# Substitutions at the interface between a nanobody and a glycosyltransferase

The starting design is a 120-residue nanobody that sits against helices and loops of a TIGR04282 family arsenosugar biosynthesis glycosyltransferase from Cognataquiflexum. All structures and binding changes described here are computational predictions, not experimental observations.

Target sequence: MRNENALIVFQKNAVLGKVKSRLAATIGEKKALEIYQSLLLHTYRQIEKLENVDISIFYSDFIEENSFGQFKPDFEEVQLGVDLGERMSNAFLSLFQKGYKRIIIIGTDCPEIRTADIKDAFQALEKKEVCIGPALDGGYYLLGMCQFYGALFQNIPWSSSEVSKRTLEILNRDQISYELMKTLRDIDTEEDLIAIFPK

Starting nanobody: DVQLVESGGGLVQPGGSLRLSCAASGDLSSFDYLGWYRQAPGKQRELVATILLLNVALYADSVKGRFTISRDNAKNTVYLQMNSLRPEDTAVYYCNARKFDDDDDDKIYWGQGTLVTVSS

Here is the predicted structure of the unmutated complex.
Amino acid sequence: MRNENALIVFQKNAVLGKVKSRLAATIGEKKALEIYQSLLLHTYRQIEKLENVDISIFYSDFIEENSFGQFKPDFEEVQLGVDLGERMSNAFLSLFQKGYKRIIIIGTDCPEIRTADIKDAFQALEKKEVCIGPALDGGYYLLGMCQFYGALFQNIPWSSSEVSKRTLEILNRDQISYELMKTLRDIDTEEDLIAIFPK
Amino acid sequence: DVQLVESGGGLVQPGGSLRLSCAASGDLSSFDYLGWYRQAPGKQRELVATILLLNVALYADSVKGRFTISRDNAKNTVYLQMNSLRPEDTAVYYCNARKFDDDDDDKIYWGQGTLVTVSS
């Protein structure tokens, strides 16, 4: 029997030269790949602790064999679509069509994400139609919905600092209730990486 | 609570080597970040080296190629191998660990420090 809650994890295939291009520009492709894999393992360690949630890994290009630890998702898929918005839209729509009632998507770039943050987001969806975990760079590390809202993926300037703001504008325009989760940092640059260590 | 205890500091001549150890009282494999910091007299504490999941190591520019961070989870110990030491490496060296707790509390642990003096 399928759970009511589903978690989508969007990840890139861990291929040398194909991940963390901004970070790679300052520290090299090999180190950037190593850091990406470390971030990925962090994400897996947090989501493996979730209970009563079906977990689907959506790879950017192809399904990989298990490469990290003892984590095992419930499903593995490949992202479908021409851009990030279409890929996310198709993933949400696919899982809503399977009958899930609350669906959250996360990336794998957030070293500060915790199991409790994801649990809190699912709790928010019991009272609100959408939840958003804003990233410091103006994107989001988490988006959740209790029903499909395709407009959230249209006319968004992906790869810009305006993504979260534009998403909120659409929610307000369409009078869709939402909750903002806490703001966390995604790792994109060397500066981001340095910022996560205590002083 | 976890306690971190550094050892291995001392007086060494320029060009010499030291190996610092940091023994943890708890399960070292449960930490997300392990690292070494240092603080010279009158200066701010600075990151020297850190080790992430999958043993991914990062170093301050001033120590790249000379220092190596490593971990031994079976011994609950973090190491800093310091080679080609210079007078500017003189500082109190601190072990640090960070764990993201399931209860929404970040746990950041510091040792009490071990003094390294590089002098002729």

Residues are numbered sequentially along each chain, not by an antibody scheme. The binder's CDR2 lies along the target helix that runs from Lys31 past Arg45, while CDR3 reaches target Glu112 and Arg114. Residues from all three CDRs and the framework surround the target's C-terminal tail, Ile196 to Lys199. Each trial makes substitutions in the parent, the best binder up to that point.

## Trial 1: Ala57→Ser and Leu58→Glu

Ala57→Ser with Leu58→Glu greatly reduces predicted binding. In the parent, the Ala57 backbone hydrogen-bonds to target Lys31, and Leu58 rests against target Lys31, Leu193 and Phe197. The variant cannot be placed reliably. A carboxylate probably suits this largely nonpolar patch poorly, although the serine may also contribute.

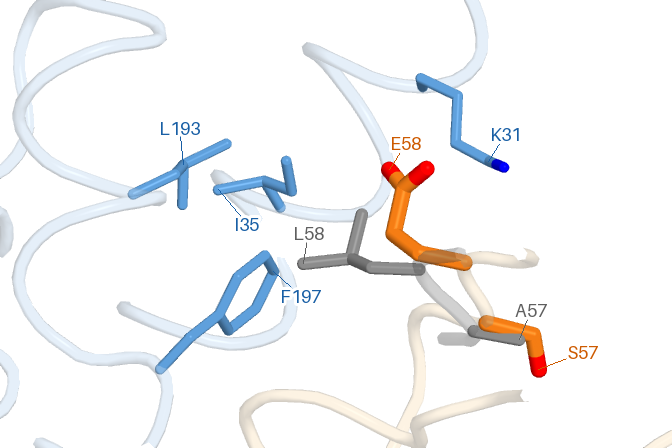
Leu58→Glu and Ala57→Ser, with old side chains in gray, new ones in orange, and target Lys31, Ile35, Leu193 and Phe197 in blue. Each close-up shows one of several predicted models, with close polar atoms joined by dashes; some don't hold up in repeat predictions, and the text doesn't count them.

## Trial 2: Leu54→Ala and Asp102→Ala

Together, Leu54→Ala and Asp102→Ala are predicted to destabilize the complex severely. Leu54 nestles among target Gln37, Leu41 and Phe68, whereas Asp102 only grazes target Lys49, Thr115 and Ala116. No dependable structure emerges, but lost leucine packing is the likelier cause, since a methyl group cannot fill the same space.

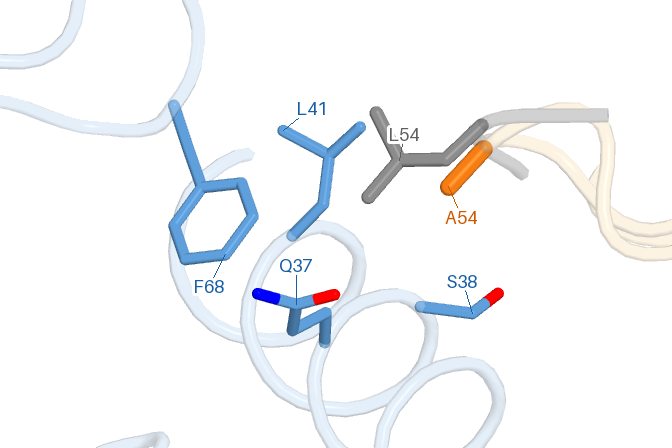
Leu54→Ala, overlaid on the parent's pose, with target Gln37, Ser38, Leu41 and Phe68.

## Trial 3: Leu54→Pro and Asp104→Trp

The variant carrying Leu54→Pro and Asp104→Trp comes out far behind in the prediction. Its placement is uncertain. Proline removes the same leucine side chain and constrains the CDR2 backbone, while tryptophan adds bulk where the Asp104 backbone hydrogen-bonds to target Arg114. Either change could explain the loss.

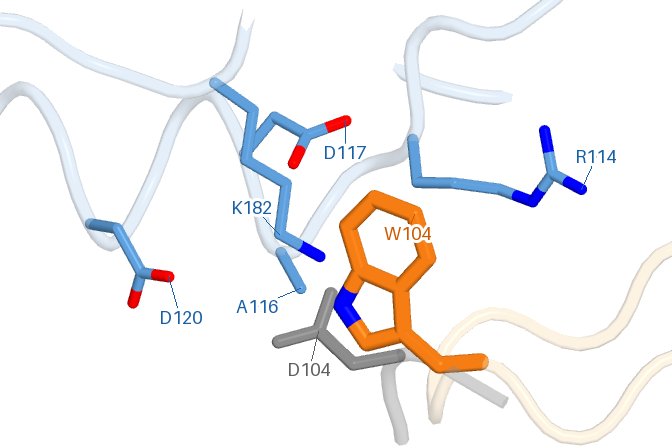
Asp104→Trp with target Arg114, Ala116, Asp117, Asp120 and Lys182.

## Trial 4: Leu53→Met and Asp101→Tyr

Combining Leu53→Met with Asp101→Tyr is expected to hurt binding. Leu53 lies against target Ser38, Leu41, His42 and Arg45, with its backbone bonded to that serine; Asp101 merely brushes target Arg114. The new contacts are unresolved. Flexible methionine may fit the helix less snugly than branched leucine, or tyrosine may disturb CDR3.

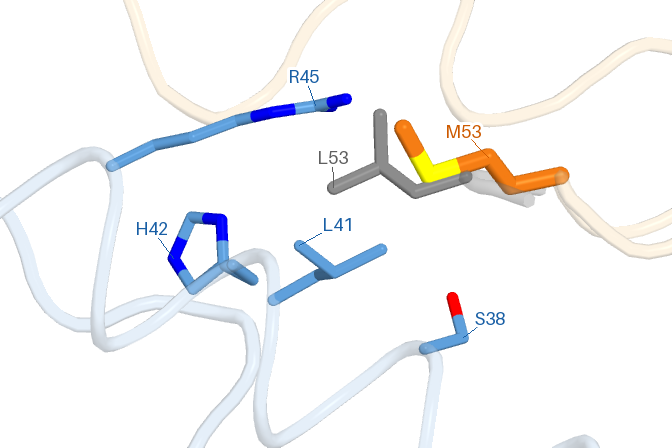
Leu53→Met beside target Ser38, Leu41, His42 and Arg45.

## Trial 5: Asp32→Asn and Tyr33→Arg

Predicted binding is sharply reduced by Asp32→Asn plus Tyr33→Arg. Asp32 has only marginal contact with target His42, but the Tyr33 ring leans on target Ile196 and Phe197. A positive charge plausibly suits those hydrophobic neighbours poorly, though there is no trustworthy model of the variant and the two substitutions are not separated.

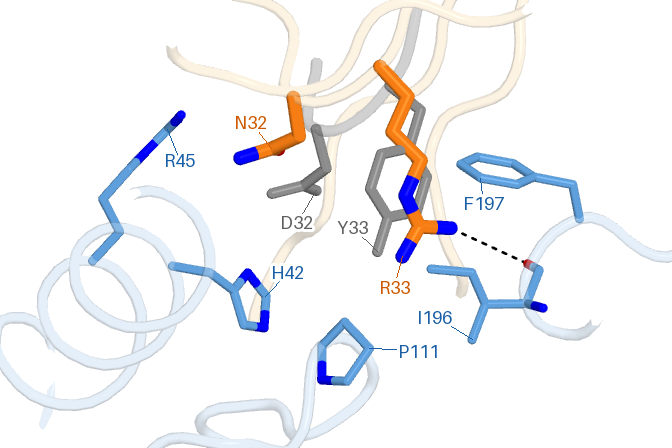
Tyr33→Arg and Asp32→Asn with target His42, Arg45, Pro111, Ile196 and Phe197.

## Trial 6: Tyr33→Arg and Val56→Ala

Paired with Val56→Ala, Tyr33→Arg comes out behind the parent in the prediction. Besides losing the ring beside the target's tail, the binder shortens a side chain that touches target Glu34. Its position is again uncertain, and the arginine shared with trial 5 is the natural suspect.

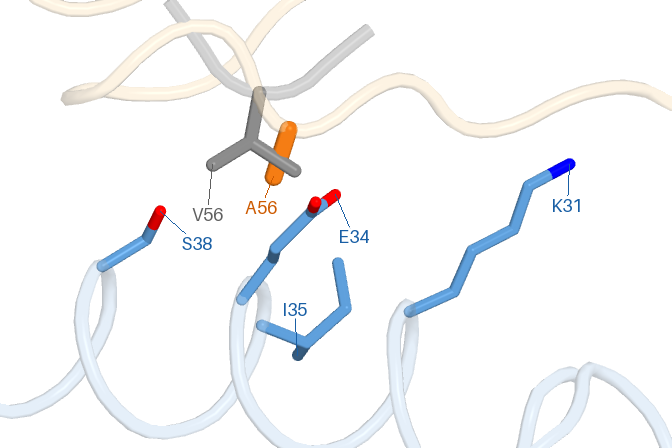
Val56→Ala beside target Lys31, Glu34, Ile35 and Ser38.

## Trial 7: Arg98→Phe and Phe100→His

Arg98→Phe and Phe100→His improve predicted binding, and the variant becomes the parent. Arg98 forms a salt bridge with target Glu112 and a hydrogen bond to the target Ile196 backbone; Phe98 instead lies against target Pro198. His100 keeps the phenylalanine's contact with target His42, but exchanges packing against target Glu112 and Arg114 for a hydrogen bond to the target Pro111 backbone. Aromatic rings pair well with proline, which may offset the lost salt bridge, but the gain belongs to the pair.

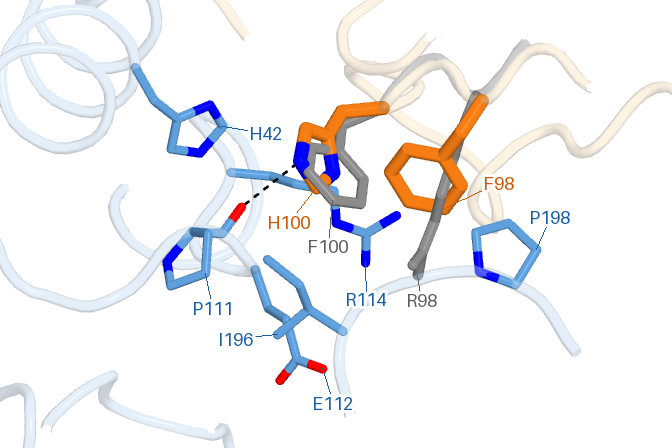
Phe100→His and Arg98→Phe with target His42, Pro111, Glu112, Arg114, Ile196 and Pro198.

## Trial 8: Tyr33→Arg and Asp101→Gly

On the new parent, Tyr33→Arg with Asp101→Gly is expected to hurt considerably. Tyr33 adjoins target Ile196 and Phe197, whereas Asp101 hardly reaches target Arg114. The variant has no well-defined placement, but another loss with Arg33, alongside a different partner, strengthens the case against that substitution.

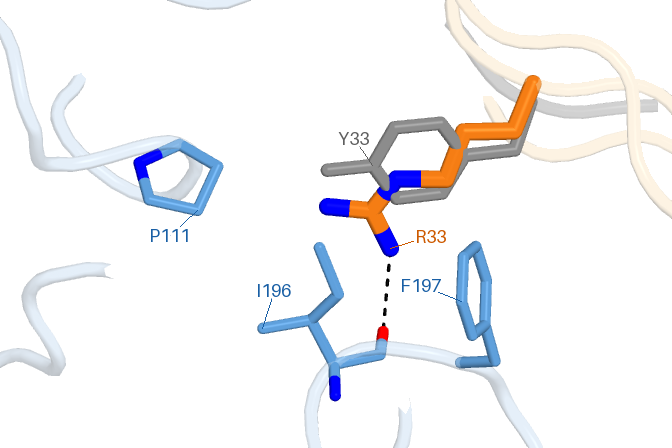
Tyr33→Arg near target Pro111, Ile196 and Phe197.

## Trial 9: Tyr33→Ile and Leu52→Ser

Introducing Tyr33→Ile and Leu52→Ser is predicted to destabilize the complex markedly. The nanobody sits differently: Ile33 meets target Phe197 and Pro198 instead of Ile196 and Phe197, while Ser52 adds target Ile196 to the leucine's contact with target Phe197. Contacts therefore persist and do not themselves explain the loss. The smaller side chains may fail to support the original orientation.

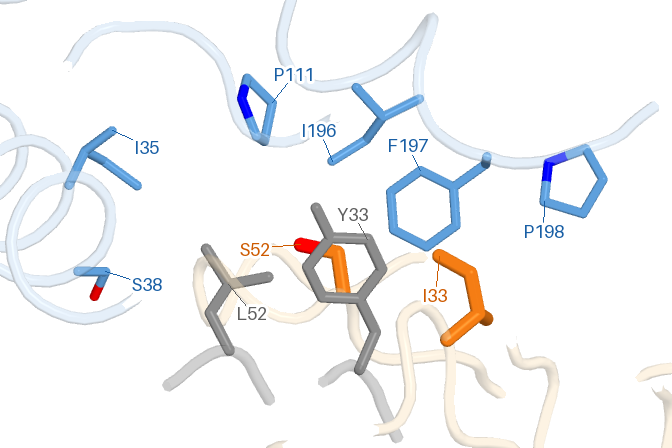
Tyr33→Ile and Leu52→Ser with target Ile35, Ser38, Pro111 and Ile196 to Pro198.

## Trial 10: Leu54→Ala and Ile108→Asp

With Leu54→Ala and Ile108→Asp, predicted binding is greatly reduced. The first trims the side chain facing target Gln37, Leu41 and Phe68, and the second puts a charge where isoleucine covers target Pro198. No reliable complex is obtained, perhaps because separate hydrophobic contacts are weakened at once.

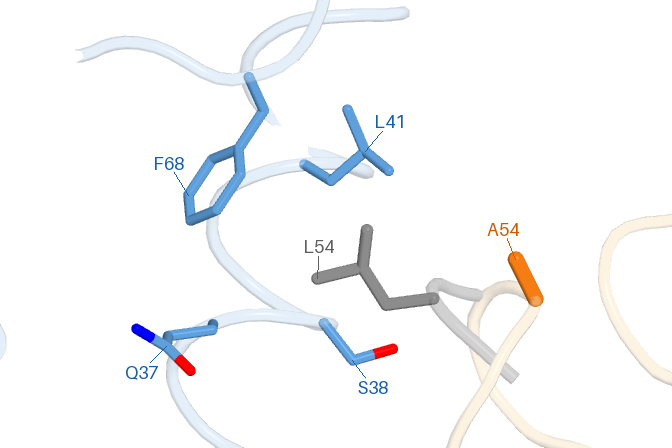
Leu54→Ala, superimposed on the parent's pose, near target Gln37, Ser38, Leu41 and Phe68.

## Trial 11: Ser29→Tyr and Asp32→Asn

Ser29→Tyr and Asp32→Asn leave the variant far behind in the prediction. Ser29 and Asp32 only skim target Arg45 and His42, respectively, and the variant's arrangement is unresolved. Such light contacts do not account for so large a loss.

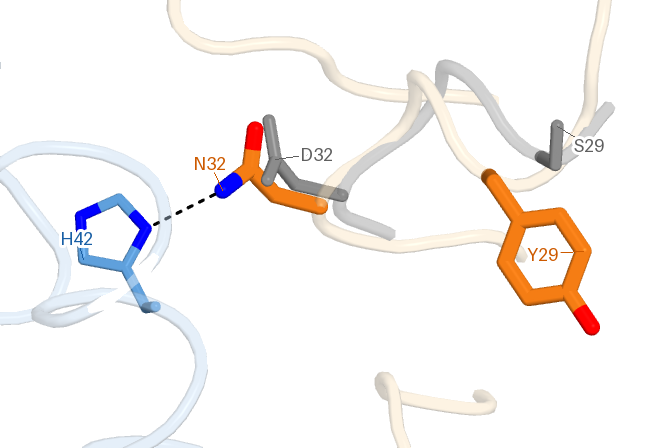
Asp32→Asn and Ser29→Tyr with target His42.

## Trial 12: His100→Ala and Asp104→Gly

His100→Ala together with Asp104→Gly is expected to help, and both are carried forward. Ala100 rests on target Arg114, giving up the histidine's contacts with target His42 and Pro111. Gly104 loses the backbone hydrogen bond to target Arg114 and scarcely touches it.

Elsewhere, binder Asp32 and Tyr33 now pack against target His42, and binder Asp102 forms a backbone-to-backbone hydrogen bond with target Ala116. Smaller CDR3 residues may let neighbouring parts of the binder settle closer.

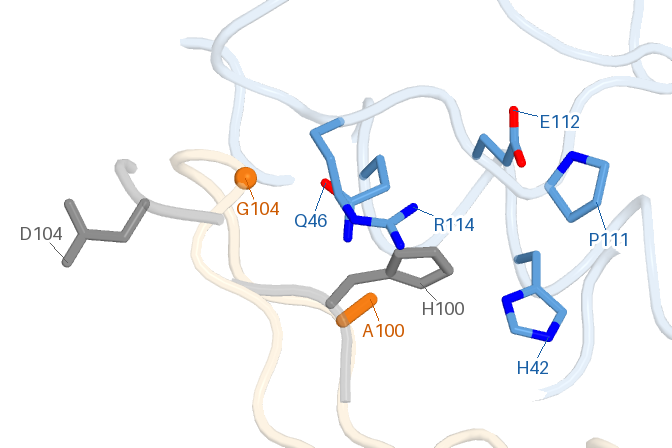
His100→Ala and Asp104→Gly with target His42, Gln46, Pro111, Glu112 and Arg114.

## Trial 13: Thr50→Glu and Asp102→Ser

Thr50→Glu with Asp102→Ser is predicted to destabilize the complex substantially. Thr50 abuts target Phe197, while Asp102 lies against target Lys49 and bonds to the target Ala116 backbone. The variant's contacts cannot be assigned. Serine could in principle keep a backbone bond, so the longer, charged glutamate beside an aromatic ring seems the likelier problem.

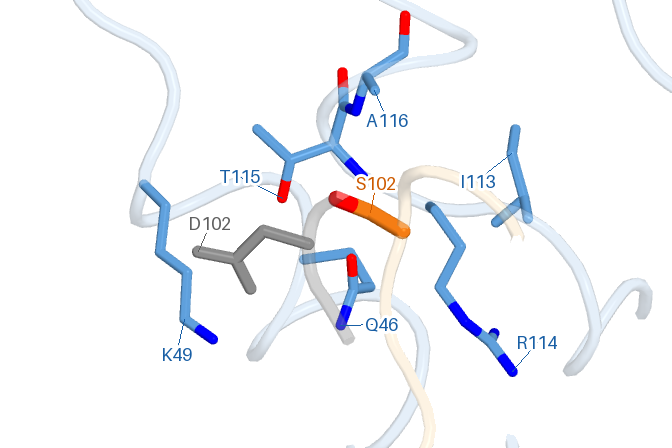
Asp102→Ser, overlaid on the parent's pose, with target Gln46, Lys49 and Ile113 to Ala116.

## Trial 14: Asp101→Gly and Asp102→Ala

The pair Asp101→Gly and Asp102→Ala comes out ahead in the prediction, giving a new parent. Where Asp101 grazes target Arg114, Gly101 hydrogen-bonds through its backbone to target Gln46. Ala102 loses packing against target Lys49 but bonds backbone to backbone with both target Thr115 and Ala116, and binder Asp103 gains contact with the latter.

Shedding bulk and charge from this acidic loop may let its main chain approach the target. Both substitutions appeared in losing pairs on earlier parents, which further implicates Leu54→Ala in trial 2 and Tyr33→Arg in trial 8.

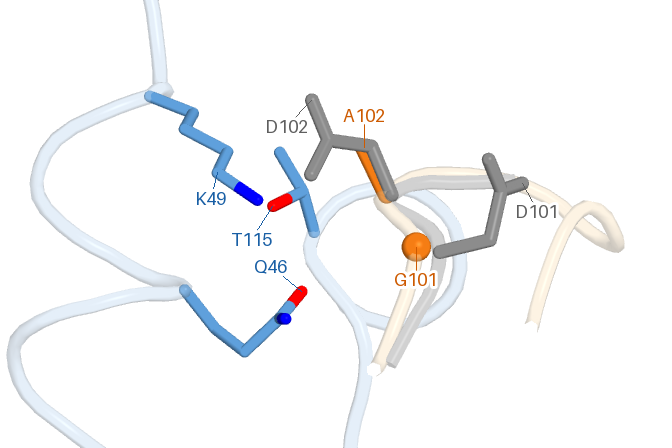
Asp102→Ala and Asp101→Gly beside target Gln46, Lys49 and Thr115.

## Trial 15: Tyr33→Leu and Ala100→Glu

Predicted binding is much reduced after Tyr33→Leu and Ala100→Glu. In this parent, Tyr33 contacts target His42 and Phe197 and hydrogen-bonds to the histidine, which a leucine side chain cannot do. Ala100 touches target Arg114. Glutamate might pair with that arginine but could also crowd the loop; without a credible structure, the cause remains open.

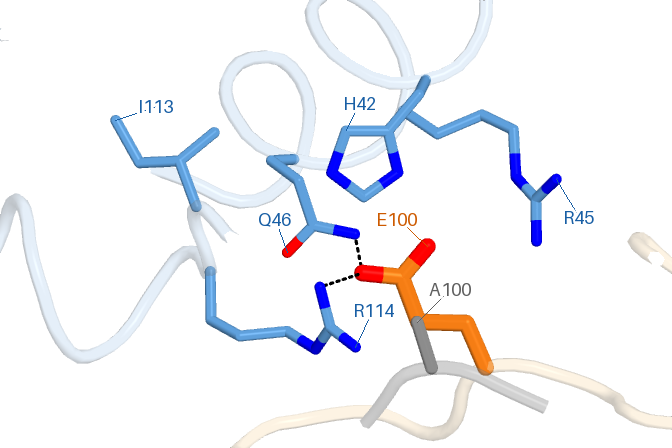
Ala100→Glu with target His42, Arg45, Gln46, Ile113 and Arg114.

## Trial 16: Asp32→Gly and Tyr33→Val

Asp32→Gly combined with Tyr33→Val is expected to hurt badly. Asp32 now touches target His42 and forms a salt bridge with target Arg45. Glycine removes that carboxylate, and valine lacks the ring and hydroxyl with which Tyr33 engages target His42 and Phe197. Both losses probably matter, although the variant's geometry is uncertain.

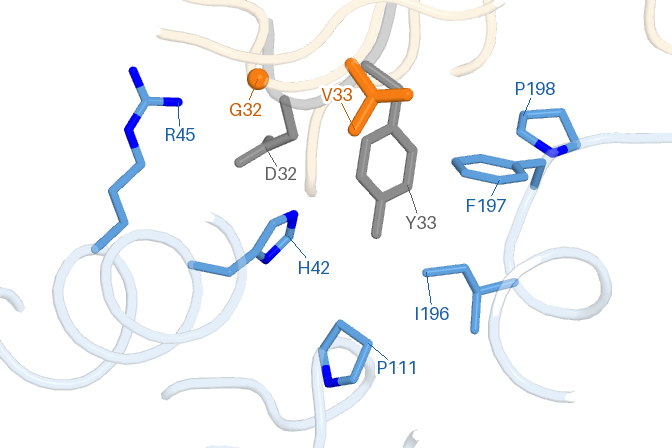
Tyr33→Val and Asp32→Gly, laid onto the parent's pose, with target residues including His42, Arg45 and Phe197.

## The resulting design

The best design is that of trial 14, with predicted binding greatly improved over the start and a confidently modelled interface. It carries Arg98→Phe, Phe100→Ala (by way of histidine), Asp101→Gly, Asp102→Ala and Asp104→Gly, all in CDR3.

Final nanobody: DVQLVESGGGLVQPGGSLRLSCAASGDLSSFDYLGWYRQAPGKQRELVATILLLNVALYADSVKGRFTISRDNAKNTVYLQMNSLRPEDTAVYYCNAFKAGADGDDKIYWGQGTLVTVSS

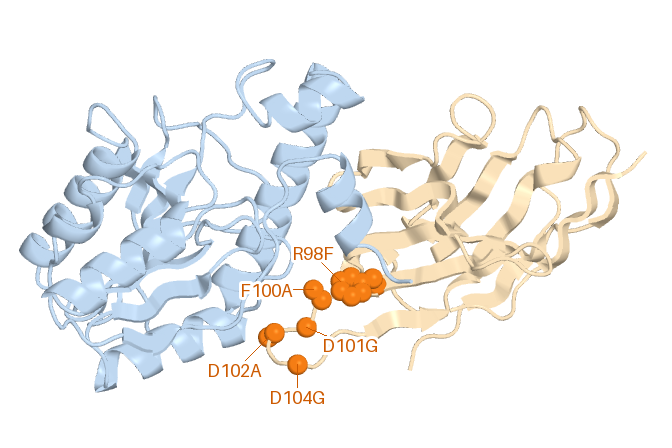
The final complex, with the target in pale blue, the binder in pale orange and side chains that differ from the start as orange spheres.

## What the target wants from a binder

The predictions favor uncharged, largely hydrophobic packing around the target's tail: binder Tyr33, Leu47, Thr50, Leu52 and Leu58 against target Phe197, and binder Tyr37, Phe98 and Ile108 against target Pro198. Along the helix, they favor binder leucines at 53 and 54, an aspartate at 32 facing target Arg45, and a tyrosine at 33 bonding to target His42. In CDR3, small residues at 100, 101, 102 and 104 are preferred, apparently letting the backbone reach target Gln46, Thr115 and Ala116 while binder Asp106 keeps its salt bridge with target Arg114.

The predictions disfavor replacing binder Asp32, Tyr33 or Leu54, and placing acidic side chains at binder positions 50, 58 or 108. Because substitutions always came in pairs, these preferences for individual positions remain inferences.